# Mutations in an antibody Fv against a bacterial cupin

The target is a bacterial Cupin 2 conserved barrel domain protein: MEIPVGNLLRIASDTTDREHIHSLLVNDALRIEQIVSYGHPSPAGFWYDQPDPEWVMLVQGSATLAFDGEGAVNLKAGDYLLIPAHRRHRVESVSADALWLAVHFRQPKVTF

The starting Fv, with heavy (H:) and light (L:) chains each numbered sequentially, is: VH: EVQLVQSGAEVKKPGESLKISCKGSGYTDPRSRNHWVRQAPGQRLEWMGSIHPYYGNTAYNQKFKDRFVFSLDTSVSTAYLQISSLKAEDTAVYYCARDYDRYFPYWGQGTTVTVSS VL: DIQMTQSPSSVSASVGDRVTITCSASQGFYGLYNWYQQKPGKAPKLLIYHASRLQSGVPSRFSGSGSGTDFTLTISSLQPEDFATYYCQYVYDEIATFGGGTKLEIK

This is the structural model for those sequences.
Amino acid sequence: MEIPVGNLLRIASDTTDREHIHSLLVNDALRIEQIVSYGHPSPAGFWYDQPDPEWVMLVQGSATLAFDGEGAVNLKAGDYLLIPAHRRHRVESVSADALWLAVHFRQPKVTF
Amino acid sequence: EVQLVQSGAEVKKPGESLKISCKGSGYTDPRSRNHWVRQAPGQRLEWMGSIHPYYGNTAYNQKFKDRFVFSLDTSVSTAYLQISSLKAEDTAVYYCARDYDRYFPYWGQGTTVTVSS
Amino acid sequence: DIQMTQSPSSVSASVGDRVTITCSASQGFYGLYNWYQQKPGKAPKLLIYHASRLQSGVPSRFSGSGSGTDFTLTISSLQPEDFATYYCQYVYDEIATFGGGTKLEIK
């Protein structure tokens, strides 16, 4: 039985007029995605507010993430961070060649 | 609460044009796109394409690249589907939908279009 | 182009039965699968998103599962209000494709 092998650096689309997102793994606990930005930042005035935390790495390129009320973080290739659930953020700028690996995961409900 | 309200039913003759509106409210996720979905009488759902509500970039199902134009008026949070040179086979219900992270939780009520001589 | 094969095209079942509907994509793992219910004269209603997540307000008798290119919707105990047409959907990037639909008729 052979195990399929993917390559995060392989880009399946050649259009550049939008961001492309590919699901690499999905189960009940998490979702792993390849994101190809093609230089498209968040629209002015928009903030993401996500229910699940997101561990994200910039694999290639450069970017700036802004966090509502907390300033901005400049990222270069290889940088990663955890964006907590409901932490408002936006992509302020992103290079045309930017490629990301994102992991969205469900936090278990804590019961005491 | 997110709501999508579409313009009313249309009765048209072949060769005419029409423009269906879809007014949205109650959402702010910039990754959400407006989608158009066609359903001819007794037939399956057909995805027609999408448009980004802020960037304006479009993706069309190849079947709908001609005669079907998506557009926006962001000042009134409204997406439009324009159909030109109407044909009898364009008779269908046209839905707008708005995705959230690549699933469609929000649908308009549908616009019934009848094209007959 | 991604081809979606949804089966069966119709099914007739009794209240209390377990019903399973399947959907297959012609290509691999890059997209996400969703399931919709549509009643006559109404817009589709989301049931299951991202393969297995139950939409808020949808009864727990509905469930989704699958991996790779093969996905299922299960109704564990059919109720009279479940008479409808069911559609799978595959979303790859910003492009979506619906399956052919399954008409569920209650005996």
């Amino acid at each position: 039985m052979e195990i399929p092998v993917g390559n995060l650096l392989r880009i399946a689309s050649d259009t550049t007029d939008r961001e492309h997102i590919h699901s690499l793994l999905v189960n009940d606990a998490l979702r792993i995605e390849q994101i190809v930005s093609y230089g498209h930042p968040s629209p002015a005035g928009f903030w993401y507010d996500q229910p699940d935390p997101e561990w994200v790495m910039l694999v290639q390129g450069s970017a700036t993430l802004a966090f509502d009320g907390e300033g901005a973080v400049n990222l270069k290739a290889g940088d990663y961070l955890l964006i907590p659930a409901h932490r408002r953020h936006r992509v302020e700028s992103v290079s045309a060649d930017a490629l990301w690996l994102a992991v969205h995961f469900r936090q278990p409900k804590v019961t005491f | 609460e997110v709501q999508l309200v579409q313009s009313g039913a249309e009765v048209k003759k072949p060769g005419e044009s029409l423009k269906i509106s879809c007014k949205g409210s109650g959402y702010t996720d910039p990754r959400s796109r407006n989608h158009w979905v066609r359903q001819a009488p007794g037939q399956r759902l057909e995805w027609m394409g999408s448009i980004h509500p802020y960037y304006g970039n479009t993706a069309y199902n190849q079947k709908f690249k001609d005669r079907f134009v998506f557009s926006l008026d962001t000042s009134v949070s409204t997406a439009y589907l324009q159909i030109s040179s109407l044909k009898a086979e364009d008779t269908a219900v046209y839905y707008c939908a708005r995705d959230y992270d690549r699933y469609f939780p929000y649908w308009g009520q549908g616009t019934t279009v009848t094209v007959s001589s | 182009d991604i081809q979606m094969t949804q089966s069966p095209s119709s099914v007739s079942a009794s209240v209390g039965d377990r019903v399973t509907i399947t959907c297959s994509a012609s290509q691999g793992f890059y997209g996400l699968y969703n399931w919709y219910q549509q009643k006559p004269g109404k817009a589709p209603k989301l049931l299951i998103y991202h393969a297995s997540r139950l939409q808020s307000g949808v009864p727990s008798r509905f469930s989704g599962s699958g991996s790779g290119t093969d996905f299922t919707l299960t109704i564990s105990s059919l109720q009279p209000e479940d008479f409808a047409t069911y559609y799978c959907q595959y979303v790859y990037d910003e492009i979506a494709t619906f399956g052919g639909g399954t008409k569920l008729e209650i005996k």

All structures and binding effects here, however plausible, are computed rather than measured.

## Step 1. H:threonine 28 to isoleucine, L:tyrosine 92 to lysine

This pair is predicted to destabilize the complex. In the starting design, H:Thr28 rests against target Phe46 and L:Tyr92 against target His22. The variant cannot be placed reliably, so the cause is unclear, and the starting design remains the current lead.

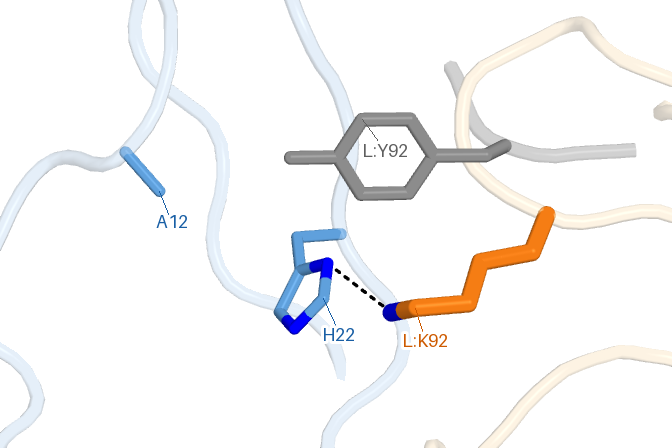
L:tyrosine 92 to lysine near target Ala12 and His22, with the old side chain gray, the new orange and target residues blue. Only one of the repeated predictions is pictured each time, with dashes for its possible hydrogen bonds; the text follows the consensus of the predictions, so the two can differ.

## Step 2. H:arginine 102 to asparagine, L:glycine 31 to aspartate, L:leucine 32 to isoleucine

Predicted binding is reduced. H:Arg102 forms a salt bridge with target Glu33, L:Gly31 grazes target Ser23, and L:Leu32 contacts target Ser23, Val26 and Arg31. The new contacts are uncertain, but neutral asparagine cannot preserve the salt bridge.

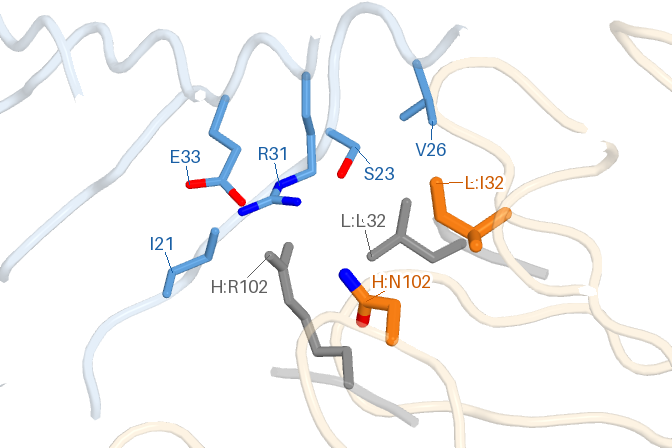
H:arginine 102 to asparagine and L:leucine 32 to isoleucine, with target Ile21, Ser23, Val26, Arg31 and Glu33.

## Step 3. H:threonine 28 to leucine, L:tyrosine 92 to lysine

These mutations are predicted to be harmful. The residues contacting target Phe46 and His22 change again, and substituting leucine for isoleucine does not rescue the pair. With no dependable structure, contacts cannot explain why.

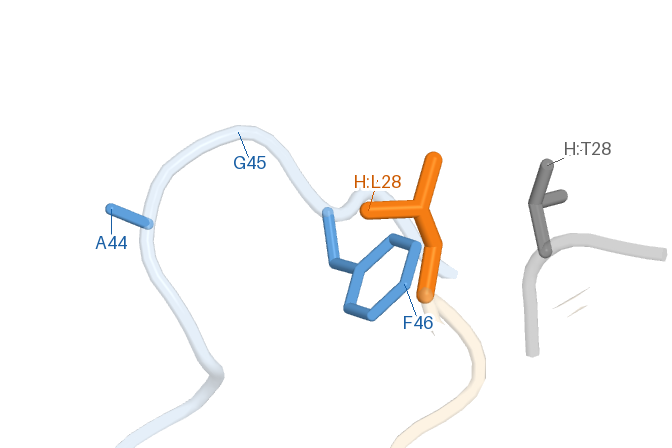
H:threonine 28 to leucine, overlaid on the earlier pose beside target Ala44, Gly45 and Phe46.

## Step 4. H:tyrosine 55 to phenylalanine, H:aspartate 101 to glutamate

The two conservative changes are predicted to diminish binding. H:Tyr55 hydrogen-bonds to the backbone of target Pro41, and H:Asp101 pairs with target Arg31 close to target Glu33. The new geometry is unresolved, but phenylalanine lacks the hydroxyl, and the longer glutamate may misplace its charge.

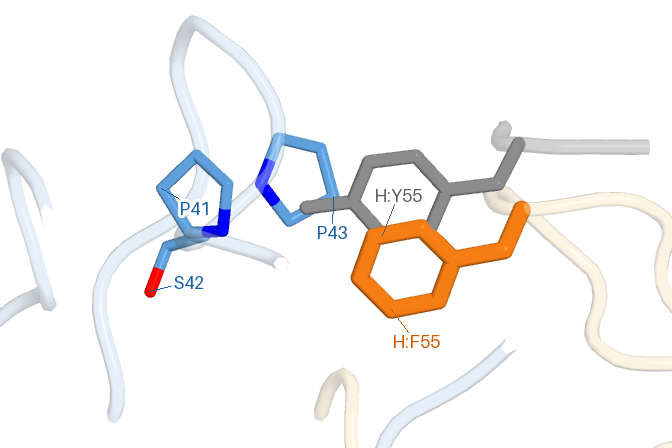
H:tyrosine 55 to phenylalanine, with target Pro41, Ser42 and Pro43.

## Step 5. H:threonine 28 to leucine, H:asparagine 57 to glutamine, L:leucine 32 to phenylalanine

Predicted binding is greatly improved, and this variant becomes the current lead. Where H:Asn57 only brushes target Asp17 and Arg18, the longer H:Gln57 lies against that arginine and hydrogen-bonds to it. L:Phe32 gives up target Ser23 but keeps target Val26 and Arg31, both suitable partners for an aromatic ring. H:Leu28 only skims target Ala44 and Phe46.

The Fv also shifts. H:Asp29 meets target Phe46, H:Tyr55 moves from target Pro43 to Arg18, and L:Ser52 bonds to target Arg106, while H:Tyr54 leaves target Phe46 and H:Arg102 leaves target Ile21. No single mutation can be credited.

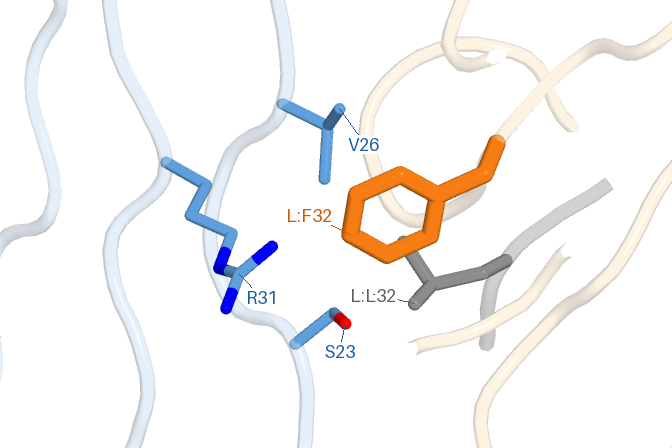
L:leucine 32 to phenylalanine, with target Ser23, Val26 and Arg31.

## Step 6. H:aspartate 29 to leucine, L:glycine 31 to leucine

The two leucines are predicted to destabilize the complex severely. In the current lead, H:Asp29 touches target Phe46 and L:Gly31 just reaches target Val26. No reliable arrangement emerges; the glycine site may lack room for leucine.

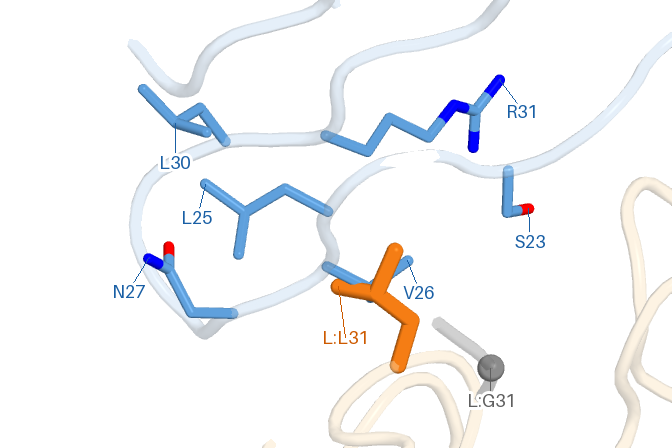
L:glycine 31 to leucine, overlaid on the earlier pose near target Leu25, Val26 and Asn27.

## Step 7. H:arginine 31 to histidine, L:serine 52 to phenylalanine, L:arginine 53 to glutamate

Predicted binding is sharply reduced. H:Arg31 lies against target Tyr48, L:Ser52 hydrogen-bonds to target Asp28 and Arg106, and L:Arg53 pairs with target Asp52. The variant's placement is uncertain, but losing the hydroxyl and setting acid against acid could both contribute.

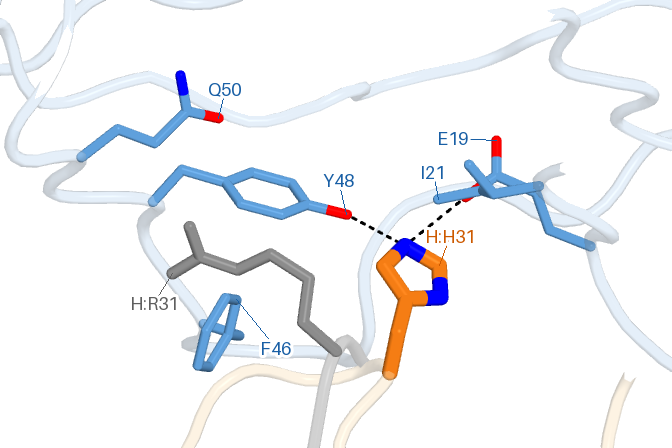
H:arginine 31 to histidine, with target Glu19, Ile21 and Tyr48.

## Step 8. L:tyrosine 30 to leucine, L:aspartate 93 to tyrosine

Together these are predicted to be very harmful. L:Tyr30 contacts target Leu24, while L:Asp93 hydrogen-bonds to target His22 and the Ser23 backbone. A bulky tyrosine may not reproduce those bonds, though no trustworthy model shows this.

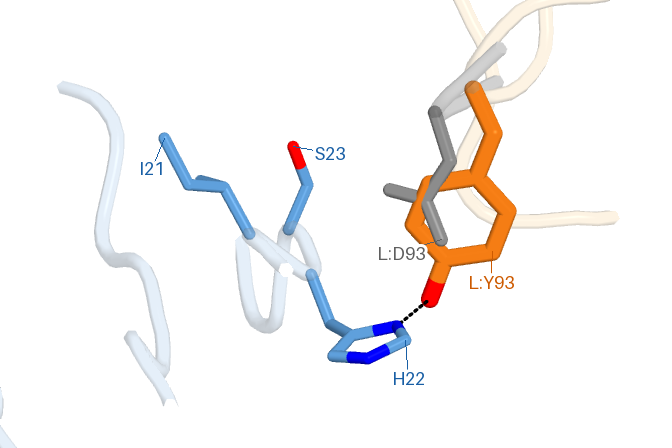
L:aspartate 93 to tyrosine, with target Ile21, His22 and Ser23.

## Step 9. L:phenylalanine 29 to aspartate, L:phenylalanine 32 to valine

Replacing both rings is predicted to diminish binding greatly. L:Phe29 bonds backbone to backbone with target Val26, and L:Phe32 covers target Val26 and Arg31. The new contacts are unknown; valine may cover too little, and aspartate may unsettle the loop.

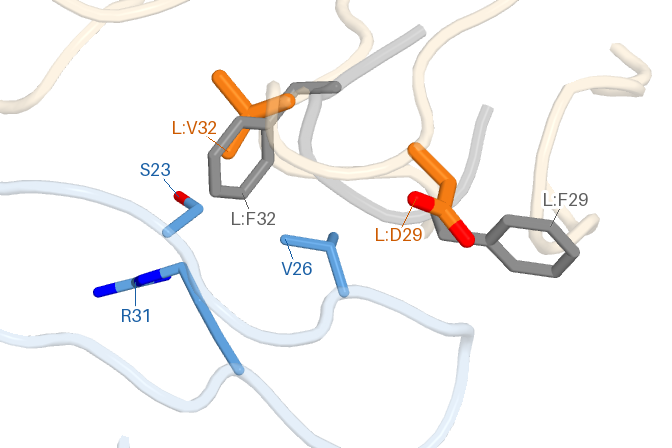
L:phenylalanine 29 to aspartate and L:phenylalanine 32 to valine, with target Ser23, Val26 and Arg31.

## Step 10. H:tyrosine 55 to valine, H:tyrosine 100 to phenylalanine, L:arginine 53 to glutamine

Predicted binding is reduced. H:Val55 touches target Asp17 in place of Arg18 and His40, and H:Phe100 loses faint contact with target Asp49 and Pro51. L:Gln53 stays against target Arg106 without the like charge, but forfeits the salt bridge to target Asp52.

Elsewhere, H:His52 reaches target Arg18, and L:His50 replaces L:Ser52 in bonding to target Arg106, apparently without offsetting the losses.

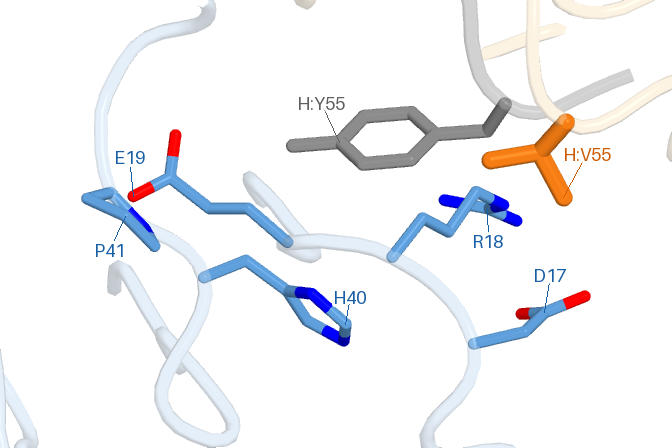
H:tyrosine 55 to valine, with target Asp17, Arg18 and His40.

## Step 11. H:aspartate 29 to lysine, H:arginine 102 to aspartate

These charge reversals are predicted to destabilize the complex strongly. H:Asp29 contacts target Phe46, and H:Arg102 pairs with target Glu33 despite the nearby target Arg31. Aspartate might repel that glutamate, although the variant's orientation is undetermined.

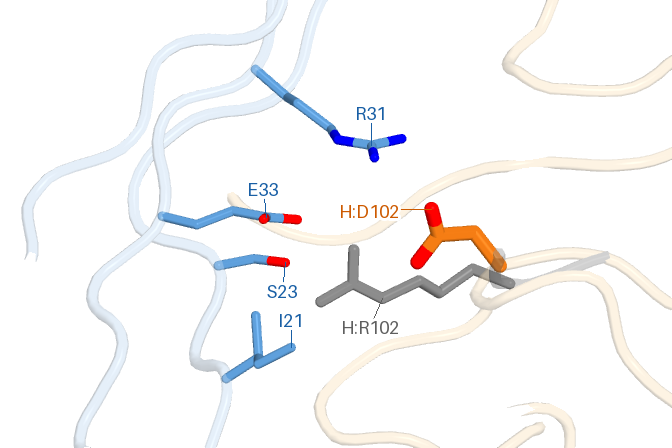
H:arginine 102 to aspartate, overlaid on the earlier pose near target Arg31 and Glu33.

## Step 12. H:proline 30 to isoleucine, L:tyrosine 30 to phenylalanine, L:aspartate 93 to threonine

The combination is predicted to be highly harmful. H:Pro30 nestles among target Pro43, Phe46 and Tyr48, L:Tyr30 meets target Leu24, and L:Asp93 bonds to target His22 and Ser23. Without a credible structure, the loss of proline's rigidity or aspartate's carboxylate is only a possible cause.

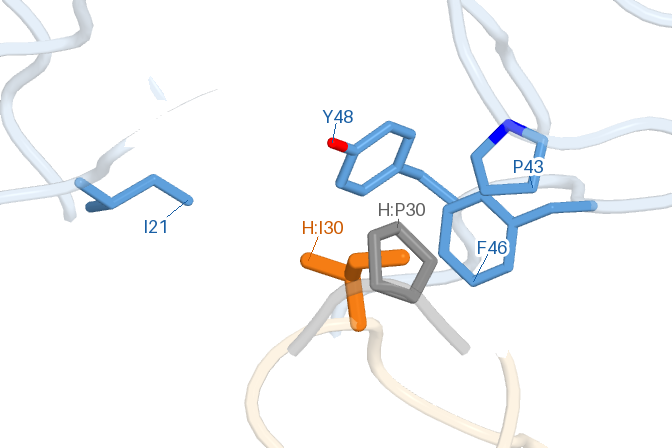
H:proline 30 to isoleucine, with target Pro43, Phe46 and Tyr48.

## Step 13. H:histidine 52 to asparagine, L:tyrosine 92 to lysine

This pair is predicted to boost binding and joins the current lead. Whereas L:Tyr92 scarcely reaches target Ser23, the flexible L:Lys92 hydrogen-bonds to its backbone and side chain. Neither H:His52 nor H:Asn52 makes lasting target contact, while H:Arg31 gains contact with target Ile21.

The same lysine appears in the unfavorable steps 1 and 3, so its value may depend on the shifted pose or on accompanying mutations.

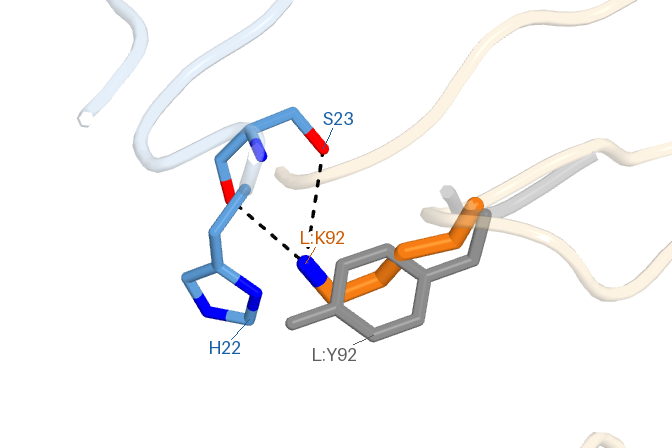
L:tyrosine 92 to lysine, with target His22 and Ser23.

## Step 14. H:tyrosine 100 to histidine, L:isoleucine 95 to threonine

These mutations are predicted to stabilize the complex, and both are kept. H:Tyr100 grazes target Asp49, whereas H:His100, L:Ile95 and L:Thr95 make no persistent target contact. Hydrogen bonds are regained from L:Ser52 to target Asp28 and from L:Asp93 to the target Ser23 backbone. Direct contacts do not explain the gain, which may reflect loop positioning.

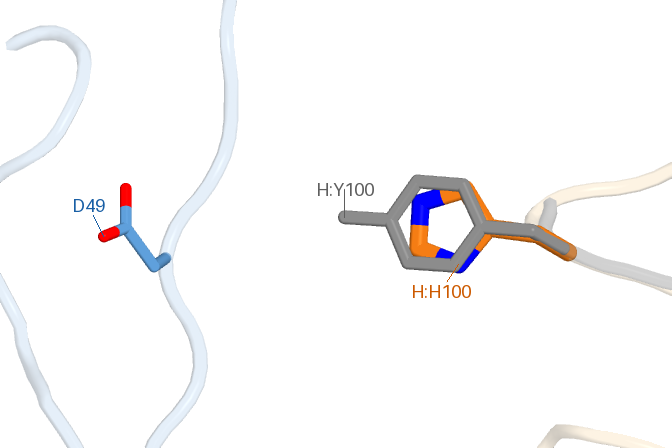
H:tyrosine 100 to histidine, with target Asp49.

## Step 15. H:tyrosine 55 to glutamate, H:aspartate 101 to proline

Predicted binding is much reduced. H:Tyr55 lies against target Arg18 and His40, and H:Asp101 forms a salt bridge with target Arg31. The variant has no well-defined placement, but it lacks both the ring and that bridging carboxylate, and proline may distort the loop.

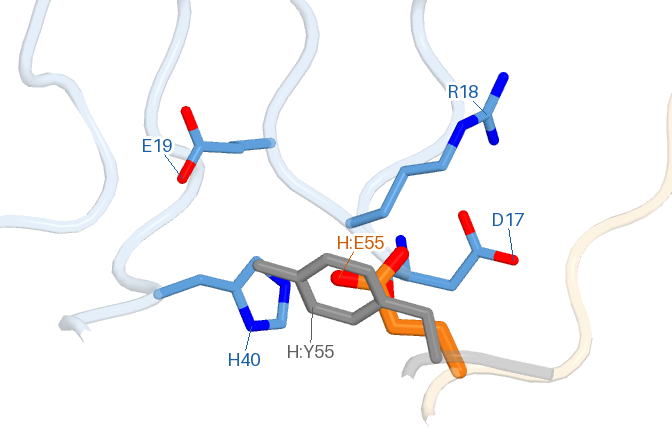
H:tyrosine 55 to glutamate, overlaid on the earlier pose near target Arg18 and His40.

## Step 16. H:tyrosine 54 to serine, L:glycine 28 to proline

The pair is predicted to diminish binding severely. H:Tyr54 rests on target Pro43, a contact the small serine loses. Neither L:Gly28 nor L:Pro28 steadily touches the target, but L:Tyr30 loses its backbone bond to target Ser23, perhaps because proline reshapes the loop. H:Tyr55 also leaves target His40, while L:His50 gains a backbone bond to target Arg106.

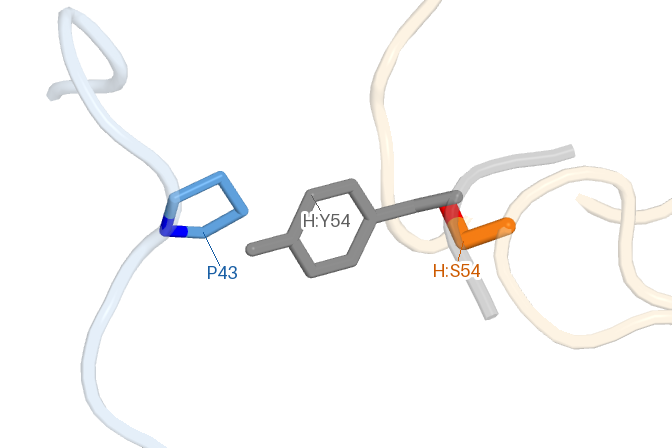
H:tyrosine 54 to serine, with target Pro43.

## The final design and what the predictions favor

The best design comes from step 14 and carries the mutations of steps 5, 13 and 14, with predicted binding greatly improved over the start: VH: EVQLVQSGAEVKKPGESLKISCKGSGYLDPRSRNHWVRQAPGQRLEWMGSINPYYGQTAYNQKFKDRFVFSLDTSVSTAYLQISSLKAEDTAVYYCARDHDRYFPYWGQGTTVTVSS VL: DIQMTQSPSSVSASVGDRVTITCSASQGFYGFYNWYQQKPGKAPKLLIYHASRLQSGVPSRFSGSGSGTDFTLTISSLQPEDFATYYCQYVKDETATFGGGTKLEIK

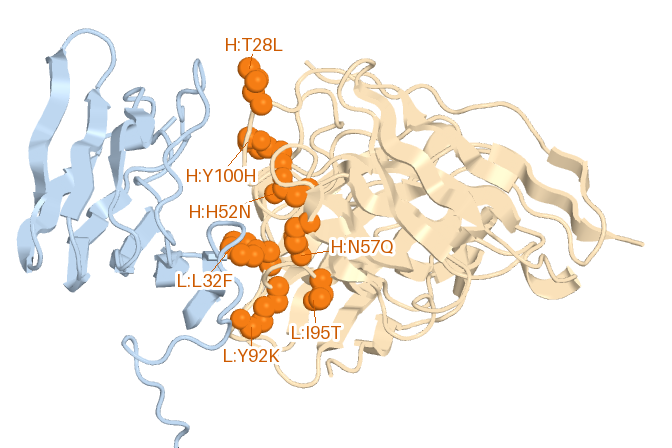
The final complex, with the target pale blue, the binder pale orange and side chains that differ from the start as orange spheres.

The predictions favor rings for packing: H:Pro30 and H:Tyr54 around target Pro43, H:Tyr55 against target Arg18 and His40, L:Tyr30 on target Leu24, and L:Phe32 over target Val26 and Arg31.

They also favor complementary charges, with H:Asp101 and L:Glu94 facing target Arg31 and Arg18, and H:Arg31, H:Arg102 and L:Arg53 facing target Glu19, Glu33 and Asp52, respectively. Hydrogen-bonding side chains complete the interface: H:Gln57 at target Arg18, L:Ser52 at target Asp28 and Arg106, and L:Lys92 with L:Asp93 along target His22 and Ser23.

Variants that remove or reverse salt bridges, shrink contacting rings, or put leucine at L:Gly31 or proline at L:Gly28 are disfavored. Because every step combines mutations, these preferences for individual positions remain inferences.